# Helical minibinder variants against a BlaI/MecI/CopY family regulator

The only tryptophan in this BlaI/MecI/CopY family transcriptional regulator sat in the binding site, on a helix beside a patch of leucines. The site also took in a loop carrying both an arginine and an aspartate, and a C-terminal helix that mixed hydrophobic and charged side chains.

Target sequence: MPRSPDAPKPTPAELDLLQVLWPLGAATAKQVHEAMLPQRPDVTYATVLRLMQVMHGKGLLSRDESERSHVYAPVHERDALQTNLLQDLMQRAFSGSAKALVLAALKSGISKKERDEIEQLLKDEDKR

The binder was an 88-residue minibinder that met the target with two helices.

Starting sequence: GRAERRARLQRIIGTLSALIERQSRAKLREAQAIASLKAQIEAETDGGEKRRLQEARARHRREYDELVMGIFALEHMRAKARKRLAAL

Computed backbone of the complex, before any changes:
Amino acid sequence: MPRSPDAPKPTPAELDLLQVLWPLGAATAKQVHEAMLPQRPDVTYATVLRLMQVMHGKGLLSRDESERSHVYAPVHERDALQTNLLQDLMQRAFSGSAKALVLAALKSGISKKERDEIEQLLKDEDKR
Amino acid sequence: GRAERRARLQRIIGTLSALIERQSRAKLREAQAIASLKAQIEAETDGGEKRRLQEARARHRREYDELVMGIFALEHMRAKARKRLAAL
Repeated sequence: MPRSPDAPKPTPAELDLLQVLWPLGAATAKQVHEAMLPQRPDVTYATVLRLMQVMHGKGLLSRDESERSHVYAPVHERDALQTNLLQDLMQRAFSGSAKALVLAALKSGISKKERDEIEQLLKDEDKR
Repeated sequence: GRAERRARLQRIIGTLSALIERQSRAKLREAQAIASLKAQIEAETDGGEKRRLQEARARHRREYDELVMGIFALEHMRAKARKRLAAL
């Protein structure tokens, strides 16, 4: 279902794929599948192909159809997408606080000192 | 001063790197659990047990997805800290 048309927002699965594709730059679905296997041994080629087709339809990937095996590339730079995703999450889920986003992303096992240091980094970025 | 700010940023980068490594190991463990459960589901003939295994796989998938998002946020923060350090 359509939501805001401002920017595509990757799902966790789409982000997982982009983490592989950004270093590759441009790749076929077969190349992406092979690169994902060390971290996702359960993923099939068919699943990767279908996801890349969906991502192309959403505007997350470009597709070069000049060859029999289509070559996909990310439309957005990593930094640009990170900024957009974090802004959206801060506005909707975390009351606009980068602190809340970081704390929600951590499972457990950080100390109060570590948390305070990260929070200060976020405050210093806002002042610059 | 500048030396103190540099040392602080270096500690923050080290902390983020350690957290990213820990979360990445947790993500891999979740991926391995998902793969193992896939095999168990395929082998299971009892409908009740199969459903129980599918529910466990779904829980691990949710944990995996949360780790994906969390690592992405931590990597973003580390990249920002590295840029600040380079600018000192």

All structures and binding outcomes here were computed predictions, and none was checked by experiment. Each design was made from the best one so far, called the parent, and compared with it. Mutations always refer to the binder.

## The C-terminal helix and the tryptophan patch

Ala43Arg + Met77Leu was predicted to leave binding about the same. Binder position 43, on helix 1, made no lasting contact as either residue. On helix 2, Met77 had rested against target Ile118 and Leu122, whereas leucine met target Leu121 and Leu122, apparently an even hydrophobic trade. The salt bridge from binder Lys83 to target Asp79 was lost. The starting design remained the parent.

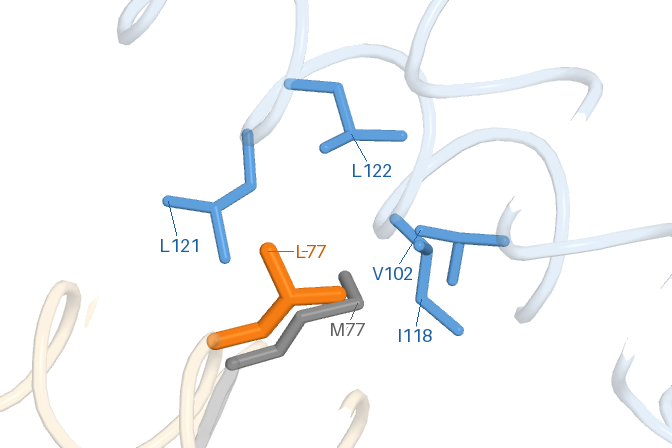
Met77Leu, with the old side chain in gray, the new one in orange, and target Val102, Ile118, Leu121 and Leu122 in blue. Each close-up shows one of several predicted models, with close polar atoms joined by dashes; the discussion ignores those that don't recur across predictions.

Leu16Tyr + Arg22Met, both on helix 1, made little difference to predicted binding and was not kept. Binder Leu16 had only grazed target Ile118, and tyrosine found no steady partner. Methionine gave up the arginine's hydrogen bond to the backbone of target Gly109. New packing of binder Leu19 on target Ala105 and binder Met69 on target Leu89 may have compensated.

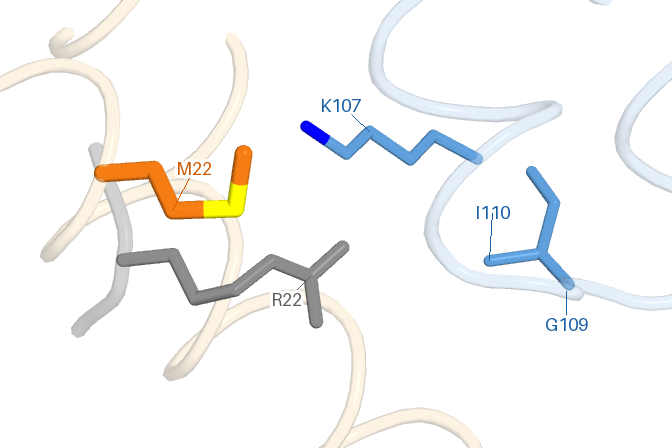
Arg22Met beside target Lys107, Gly109 and Ile110.

Val68Thr + Met77Leu was predicted to bind about as well as the parent, which stayed in place. Val68, on helix 2, had contacted target Pro12 and Leu15. Threonine, similar in shape but more polar, held only the leucine. Binder Leu77 again exchanged target Ile118 for Leu121.

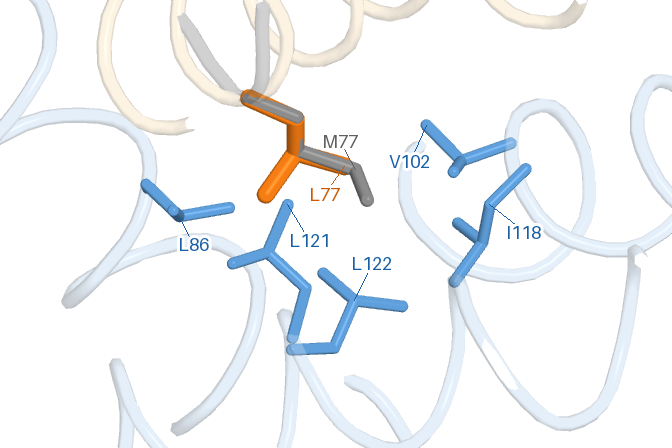
Met77Leu among target Leu86, Val102, Ile118, Leu121 and Leu122.

Ile34Val + Phe72Leu was predicted to bind far worse and was dropped. Binder Ile34 had merely brushed target Asp42, but Phe72, on helix 2, had nestled among target Leu15, Trp22, Gln82 and Leu85. The variant could not be placed reliably on the target. Loss of the aromatic ring was the likelier cause, since leucine offers less surface to fill such a patch.

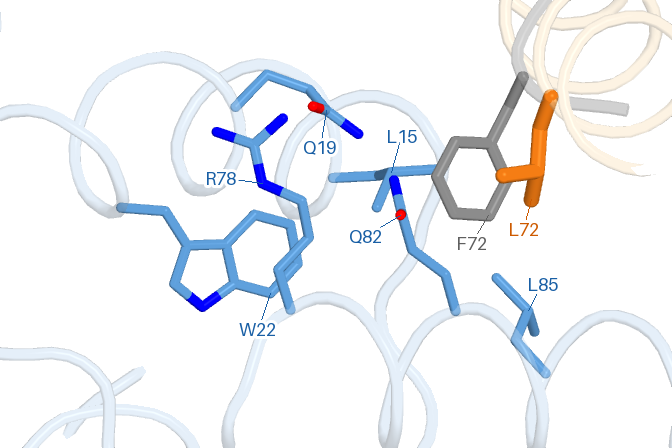
Phe72Leu with target Leu15, Gln19, Trp22, Arg78, Gln82 and Leu85.

## The Arg40 loop and the hydrophobic surfaces

Leu28Glu + Ala35Ser was predicted to diminish binding, so the parent stood. On helix 1, Leu28 had leaned on target Gln39 and Ala35 on target Asp42. Glutamate made no steady contact, and serine only skimmed target Pro41 and Asp42. The more polar side chains seemed to give up packing without earning hydrogen bonds in return.

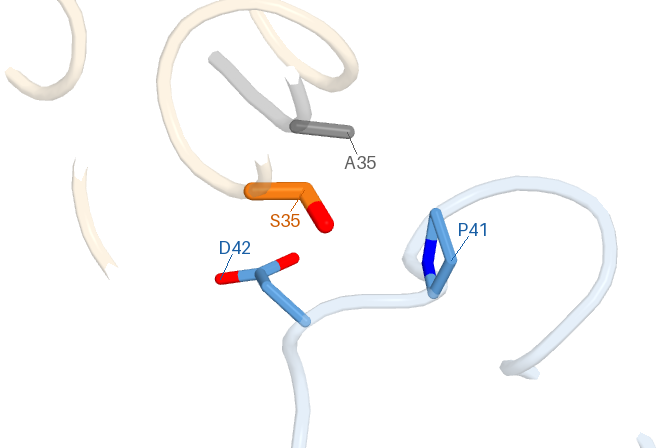
Ala35Ser next to target Pro41 and Asp42.

With Ile34Thr + Phe72Gln, the binder was predicted to bind far more weakly, and neither mutation was kept. No dependable bound structure emerged. Glutamine would be a poor match for the target leucines and tryptophan that had surrounded the ring. This again implicated binder Phe72, although position 34 had changed alongside it both times.

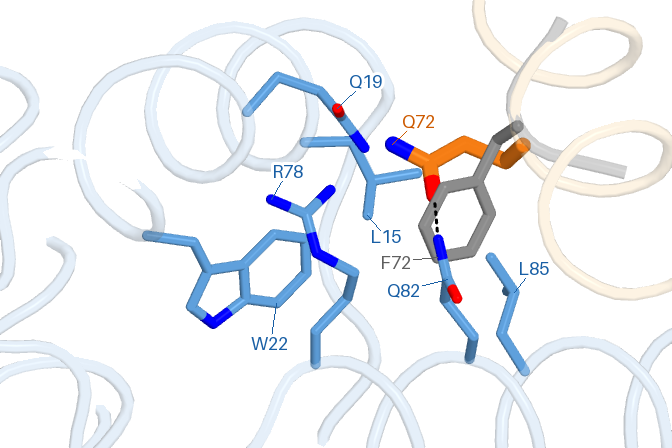
Phe72Gln with target Leu15, Gln19, Trp22, Arg78, Gln82 and Leu85.

Met77Leu + Arg84Glu left predicted binding essentially unchanged and was set aside. Binder Leu77 retained target Leu122. Near the end of helix 2, Arg84 had formed a salt bridge with target Asp124 but also lay close to the like charge of target Arg128. Glutamate lightly touched target Leu121 and Arg128, so the reversal may have removed an attraction and a repulsion together.

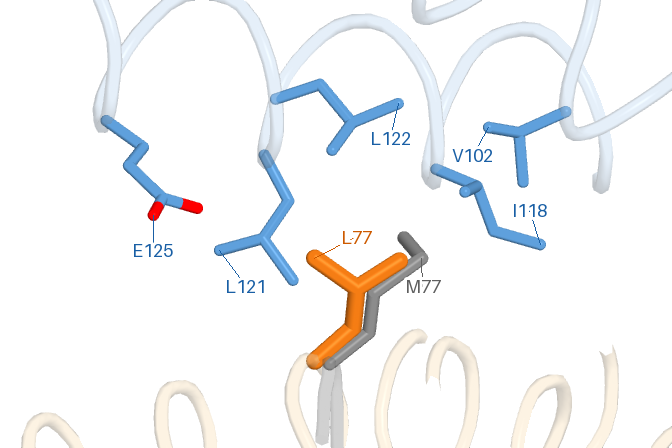
Met77Leu facing target Val102, Ile118, Leu121, Leu122 and Glu125.

Lys27Leu + Leu28Glu was predicted to diminish binding sharply and was discarded. The model gave no trustworthy arrangement of the complex. Leucine could not replace the salt bridge from binder Lys27 to target Asp16. Leu28Glu had already appeared in a milder loss, which suggested that the bridge mattered, though neither mutation was tested alone.

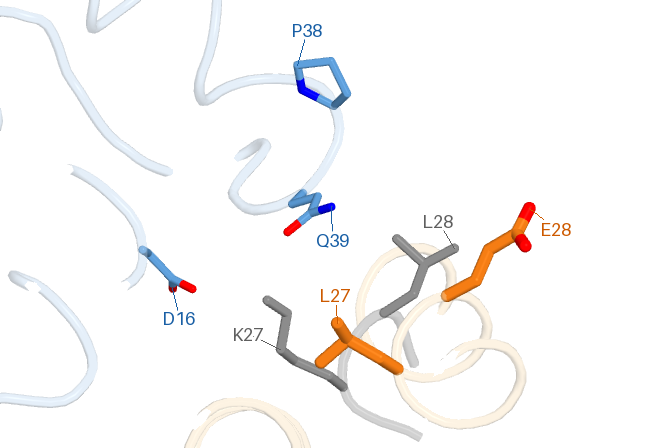
Lys27Leu + Leu28Glu near target Asp16, Pro38 and Gln39.

Arg61Leu + Met77Ile was predicted to bind better. On helix 2, Arg61 had held its positive charge close to target Arg40, while neutral leucine just touched that residue. Binder Ile77 made only light contact with target Leu86, Val102, Ile118 and Leu122. The start of helix 1 also gained contacts, including a salt bridge from Arg5 to target Glu117. Relief of charge repulsion was a plausible explanation, but the mutations were not separated. Both went into the new parent.

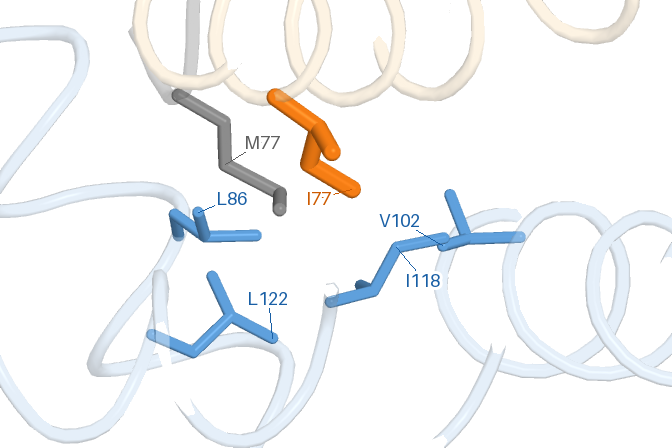
Met77Ile among target Leu86, Val102, Ile118 and Leu122.

Arg57Val + Tyr64Phe, both on helix 2, was predicted to bind more weakly than this parent and was not adopted. Binder Arg57 also lay near target Arg40, but it formed a salt bridge with target Asp42 that valine lost. Phenylalanine preserved the tyrosine's packing against target Asp16 and Arg40, yet lacked the hydroxyl that had hydrogen-bonded to Asp16. Either polar loss could have contributed.

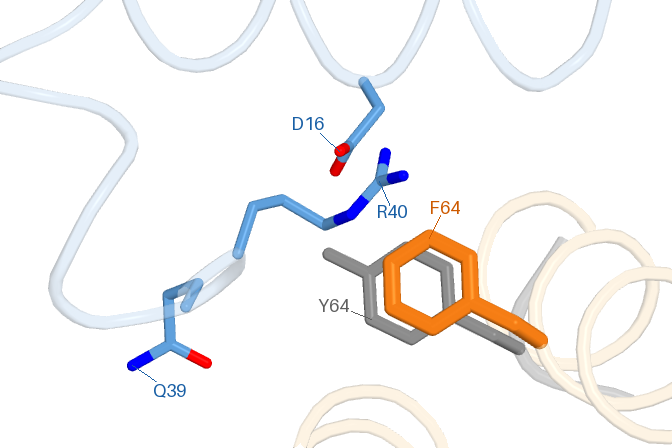
Tyr64Phe against target Asp16, Gln39 and Arg40.

## The charged rim and the surfaces at Pro12 and Gln82

For Arg5Gln + Arg84His, predicted binding held level, and the parent was retained. Glutamine lost the salt bridge to target Glu117, but binder Arg11 formed one instead. Histidine exchanged the bridge to target Asp124 for a hydrogen bond and packing with target Glu125. This rim of the site appeared to accept alternative partners.

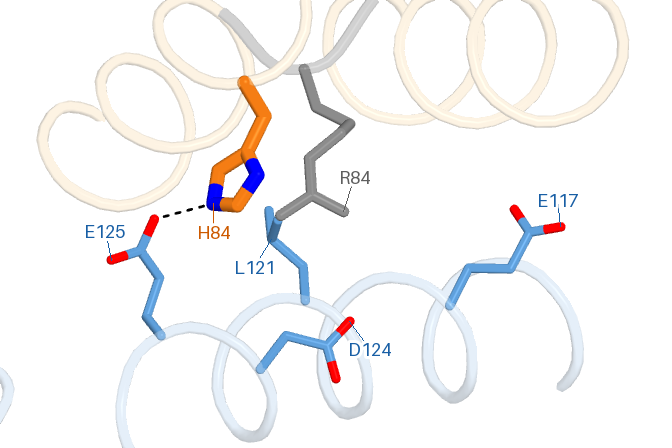
Arg84His with target Glu117, Leu121, Asp124 and Glu125.

Asp65Thr + His76Asn was predicted to bind much worse and went no further. On helix 2, Asp65 had sat against target Pro12, and His76 had hydrogen-bonded to target Gln82 while contacting target Leu86. The variant's placement was too uncertain to read new contacts. Threonine and asparagine are both modest helix formers, so either lost contacts or a less stable helix could have been responsible.

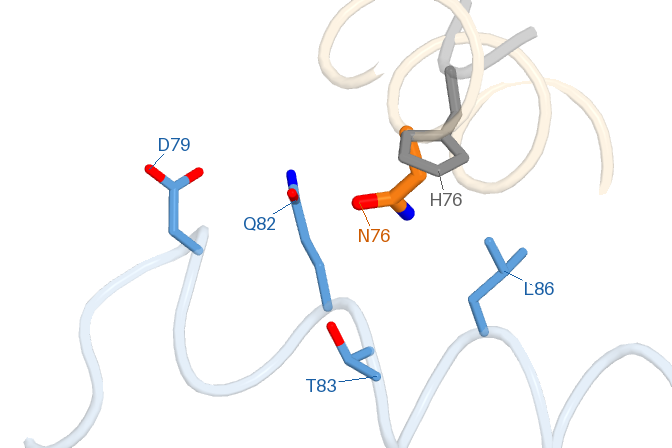
His76Asn beside target Asp79, Gln82, Thr83 and Leu86.

Arg8Gln + Asp65Val was predicted to diminish binding greatly and was rejected. It too lacked a reliable bound structure. Binder Arg8, on helix 1, had lain along target Lys113 and Glu114 and paired with target Glu117, a salt bridge unavailable to glutamine. The design also shared with the previous one a side chain branched at the beta carbon at position 65, which may fit poorly beside target Pro12.

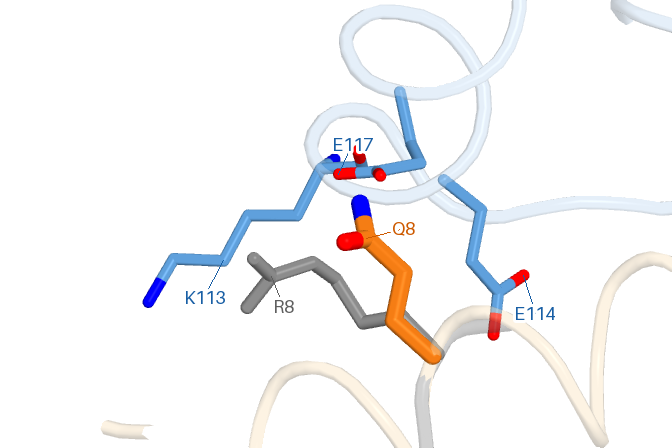
Arg8Gln, with the variant laid onto the parent's pose, near target Lys113, Glu114 and Glu117.

## The Pro41 loop and the Leu86 helix

Ala31Gly alone was predicted to boost binding. The alanine, on helix 1, had lightly touched target Gln39 and Arg40, and glycine extended that light contact to target Pro41. Binder Leu28 gained packing on target Gln39 and binder Ala35 on target Pro41, although some contacts at the start of helix 1 were lost. Glycine usually costs helix stability, but removing the methyl group probably let this helix settle against the loop. The design became the parent.

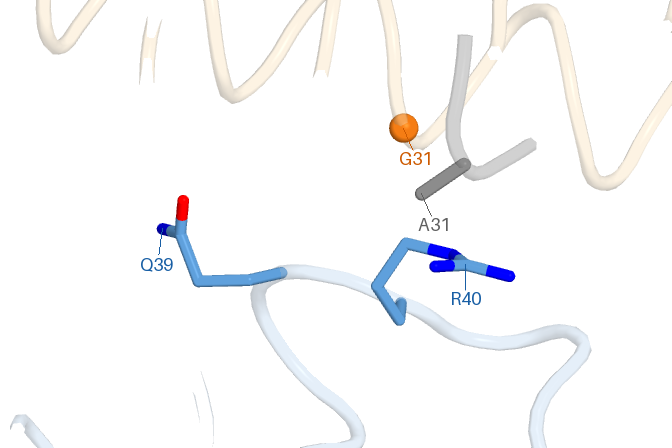
Ala31Gly opposite target Gln39 and Arg40.

Leu16Val + His76Thr was predicted to bind more tightly. Valine, like leucine, only grazed target Ile118. Threonine kept the histidine's contacts with target Gln82 and Leu86 and reached target Leu85 in place of Thr83. Binder Glu63 and Glu66 gained salt bridges with target Lys107, and binder Lys80 came against target Leu86. A snugger fit of helix 2 may have helped, though neither mutation could be credited alone. Both were carried forward.

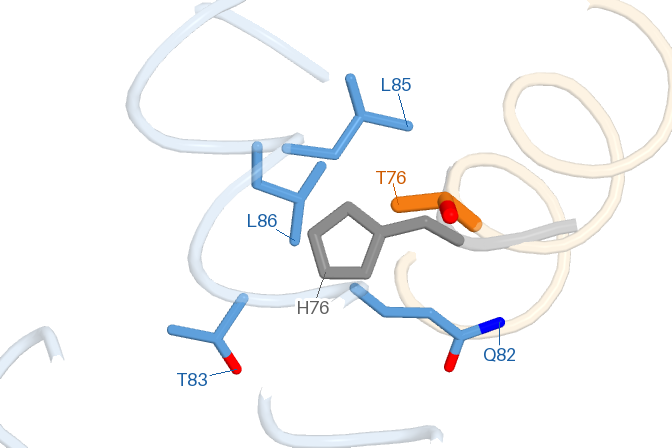
His76Thr with target Gln82, Thr83, Leu85 and Leu86.

## The Ala105 region and the flanks of the site

Gln23Phe + Lys38Asn, both on helix 1, was predicted to bind worse and was left behind. Glutamine had skimmed target Ala104 and Ser108, whereas phenylalanine pressed against target Leu101 and Val102. Asparagine hydrogen-bonded to target Asp42, whose backbone the lysine had bound. However, the binder shifted, its Ile12 leaving target Leu121 and its Arg11 leaving target Glu117. The bulky ring may have won local contacts at the expense of the overall fit.

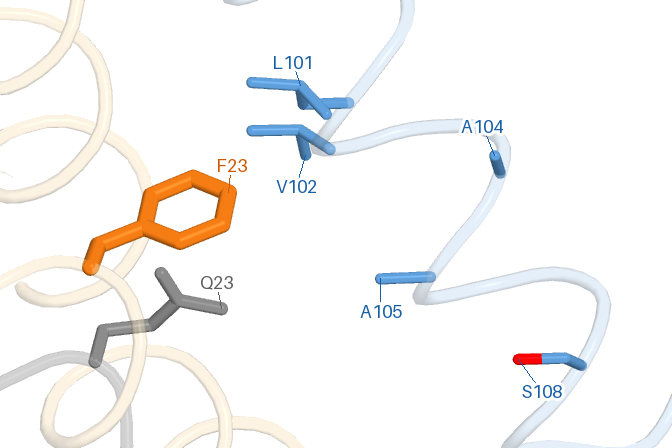
Gln23Phe among target Leu101, Val102, Ala104, Ala105 and Ser108.

Val68Thr + Lys80Glu had no clear effect on predicted binding, and the parent stayed. Threonine again lost target Pro12. Lys80, on helix 2, had stretched across target Leu86, Leu121 and Leu122, while the shorter glutamate reached only Leu86. New hydrogen bonds, from binder Gln23 to the backbone of target Ala105 and from binder Tyr64 to target Gln39, perhaps offset these losses.

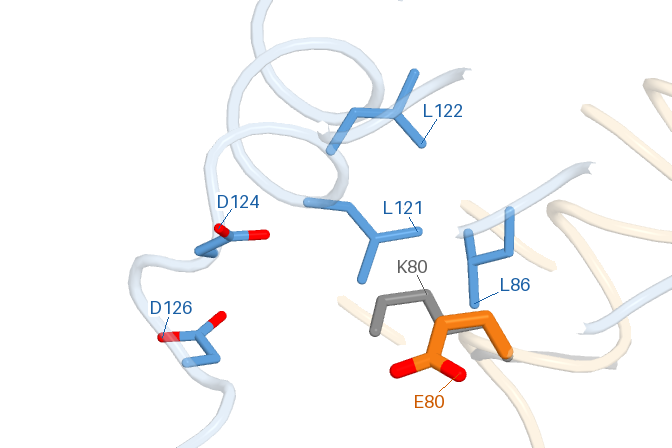
Lys80Glu near target Leu86, Leu121, Leu122, Asp124 and Asp126.

The single mutation Gly31Asp was predicted to diminish binding severely, so glycine stayed. Where glycine had barely met the loop, aspartate packed against target Arg40 and formed a salt bridge with it. It also approached the like charge of target Asp42, and binder Ala35 lost target Pro41. Crowding and repulsion probably outweighed the new bridge, consistent with glycine also ranking above alanine.

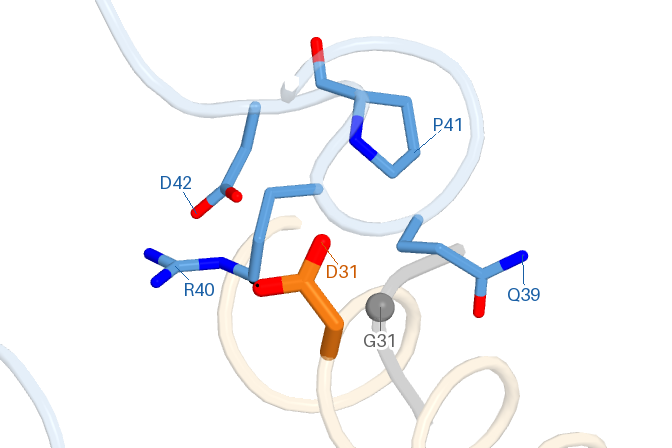
Gly31Asp beside target Gln39, Arg40, Pro41 and Asp42.

Asp65Ile + Leu74Phe was predicted to bind far more weakly and was not kept. Isoleucine still touched target Pro12, and phenylalanine reached target Ala105 and Leu106, where the parent's Leu74 had made no steady contact. The binder shifted, however, and helix 1 lost packing against target Leu121. Either the larger ring or another beta-branched residue at position 65 could have displaced it.

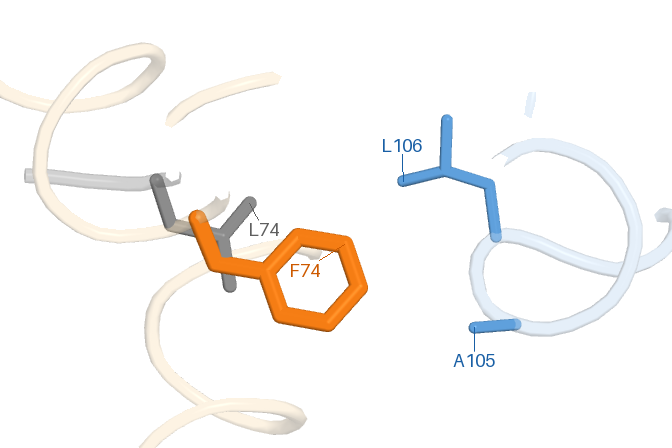
Leu74Phe against target Ala105 and Leu106.

## The whole interface

The best design carried Leu16Val + Ala31Gly + Arg61Leu + His76Thr + Met77Ile. It was predicted to bind far better than the starting design, and its interface was modelled with confidence.

Final sequence: GRAERRARLQRIIGTVSALIERQSRAKLREGQAIASLKAQIEAETDGGEKRRLQEARARHLREYDELVMGIFALETIRAKARKRLAAL

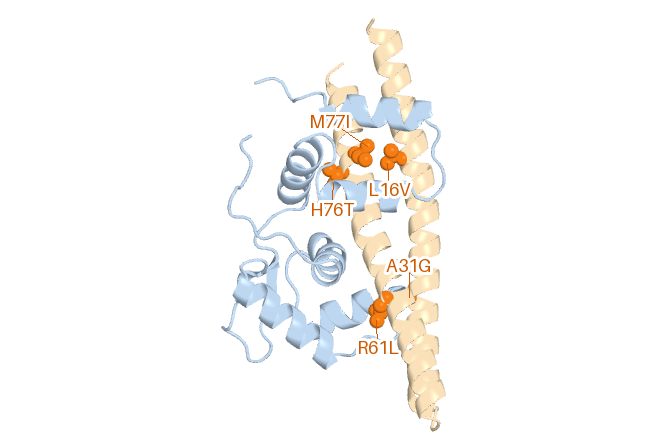
The final complex, with the target in pale blue, the binder in pale orange, and side chains that differ from the start as orange spheres.

On binder helix 2, the predictions favored an aromatic Phe72 in the patch around target Trp22, Tyr64 with its hydroxyl on target Asp16, and Asp65 beside target Pro12. They also favored a compact threonine at 76 and an uncharged leucine at 61, near target Arg40. Position 77 accepted methionine, leucine or isoleucine, position 68 tolerated threonine, and positions 5 and 84 tolerated losing their positive charge.

Around the target's loop and Asp16, the predictions favored binder Gly31, nonpolar Leu28 and Ala35, and positive Lys27 and Arg57 paired with target Asp16 and Asp42, respectively. Only position 31 was varied on its own, so the other preferences remained inferences from paired mutations.

The predictions disfavored losing the ring at binder position 72, beta-branched residues at 65, acidic residues at 28 or 31, and bulky rings at 23 or 74, where added local contacts came with a shift of the whole binder.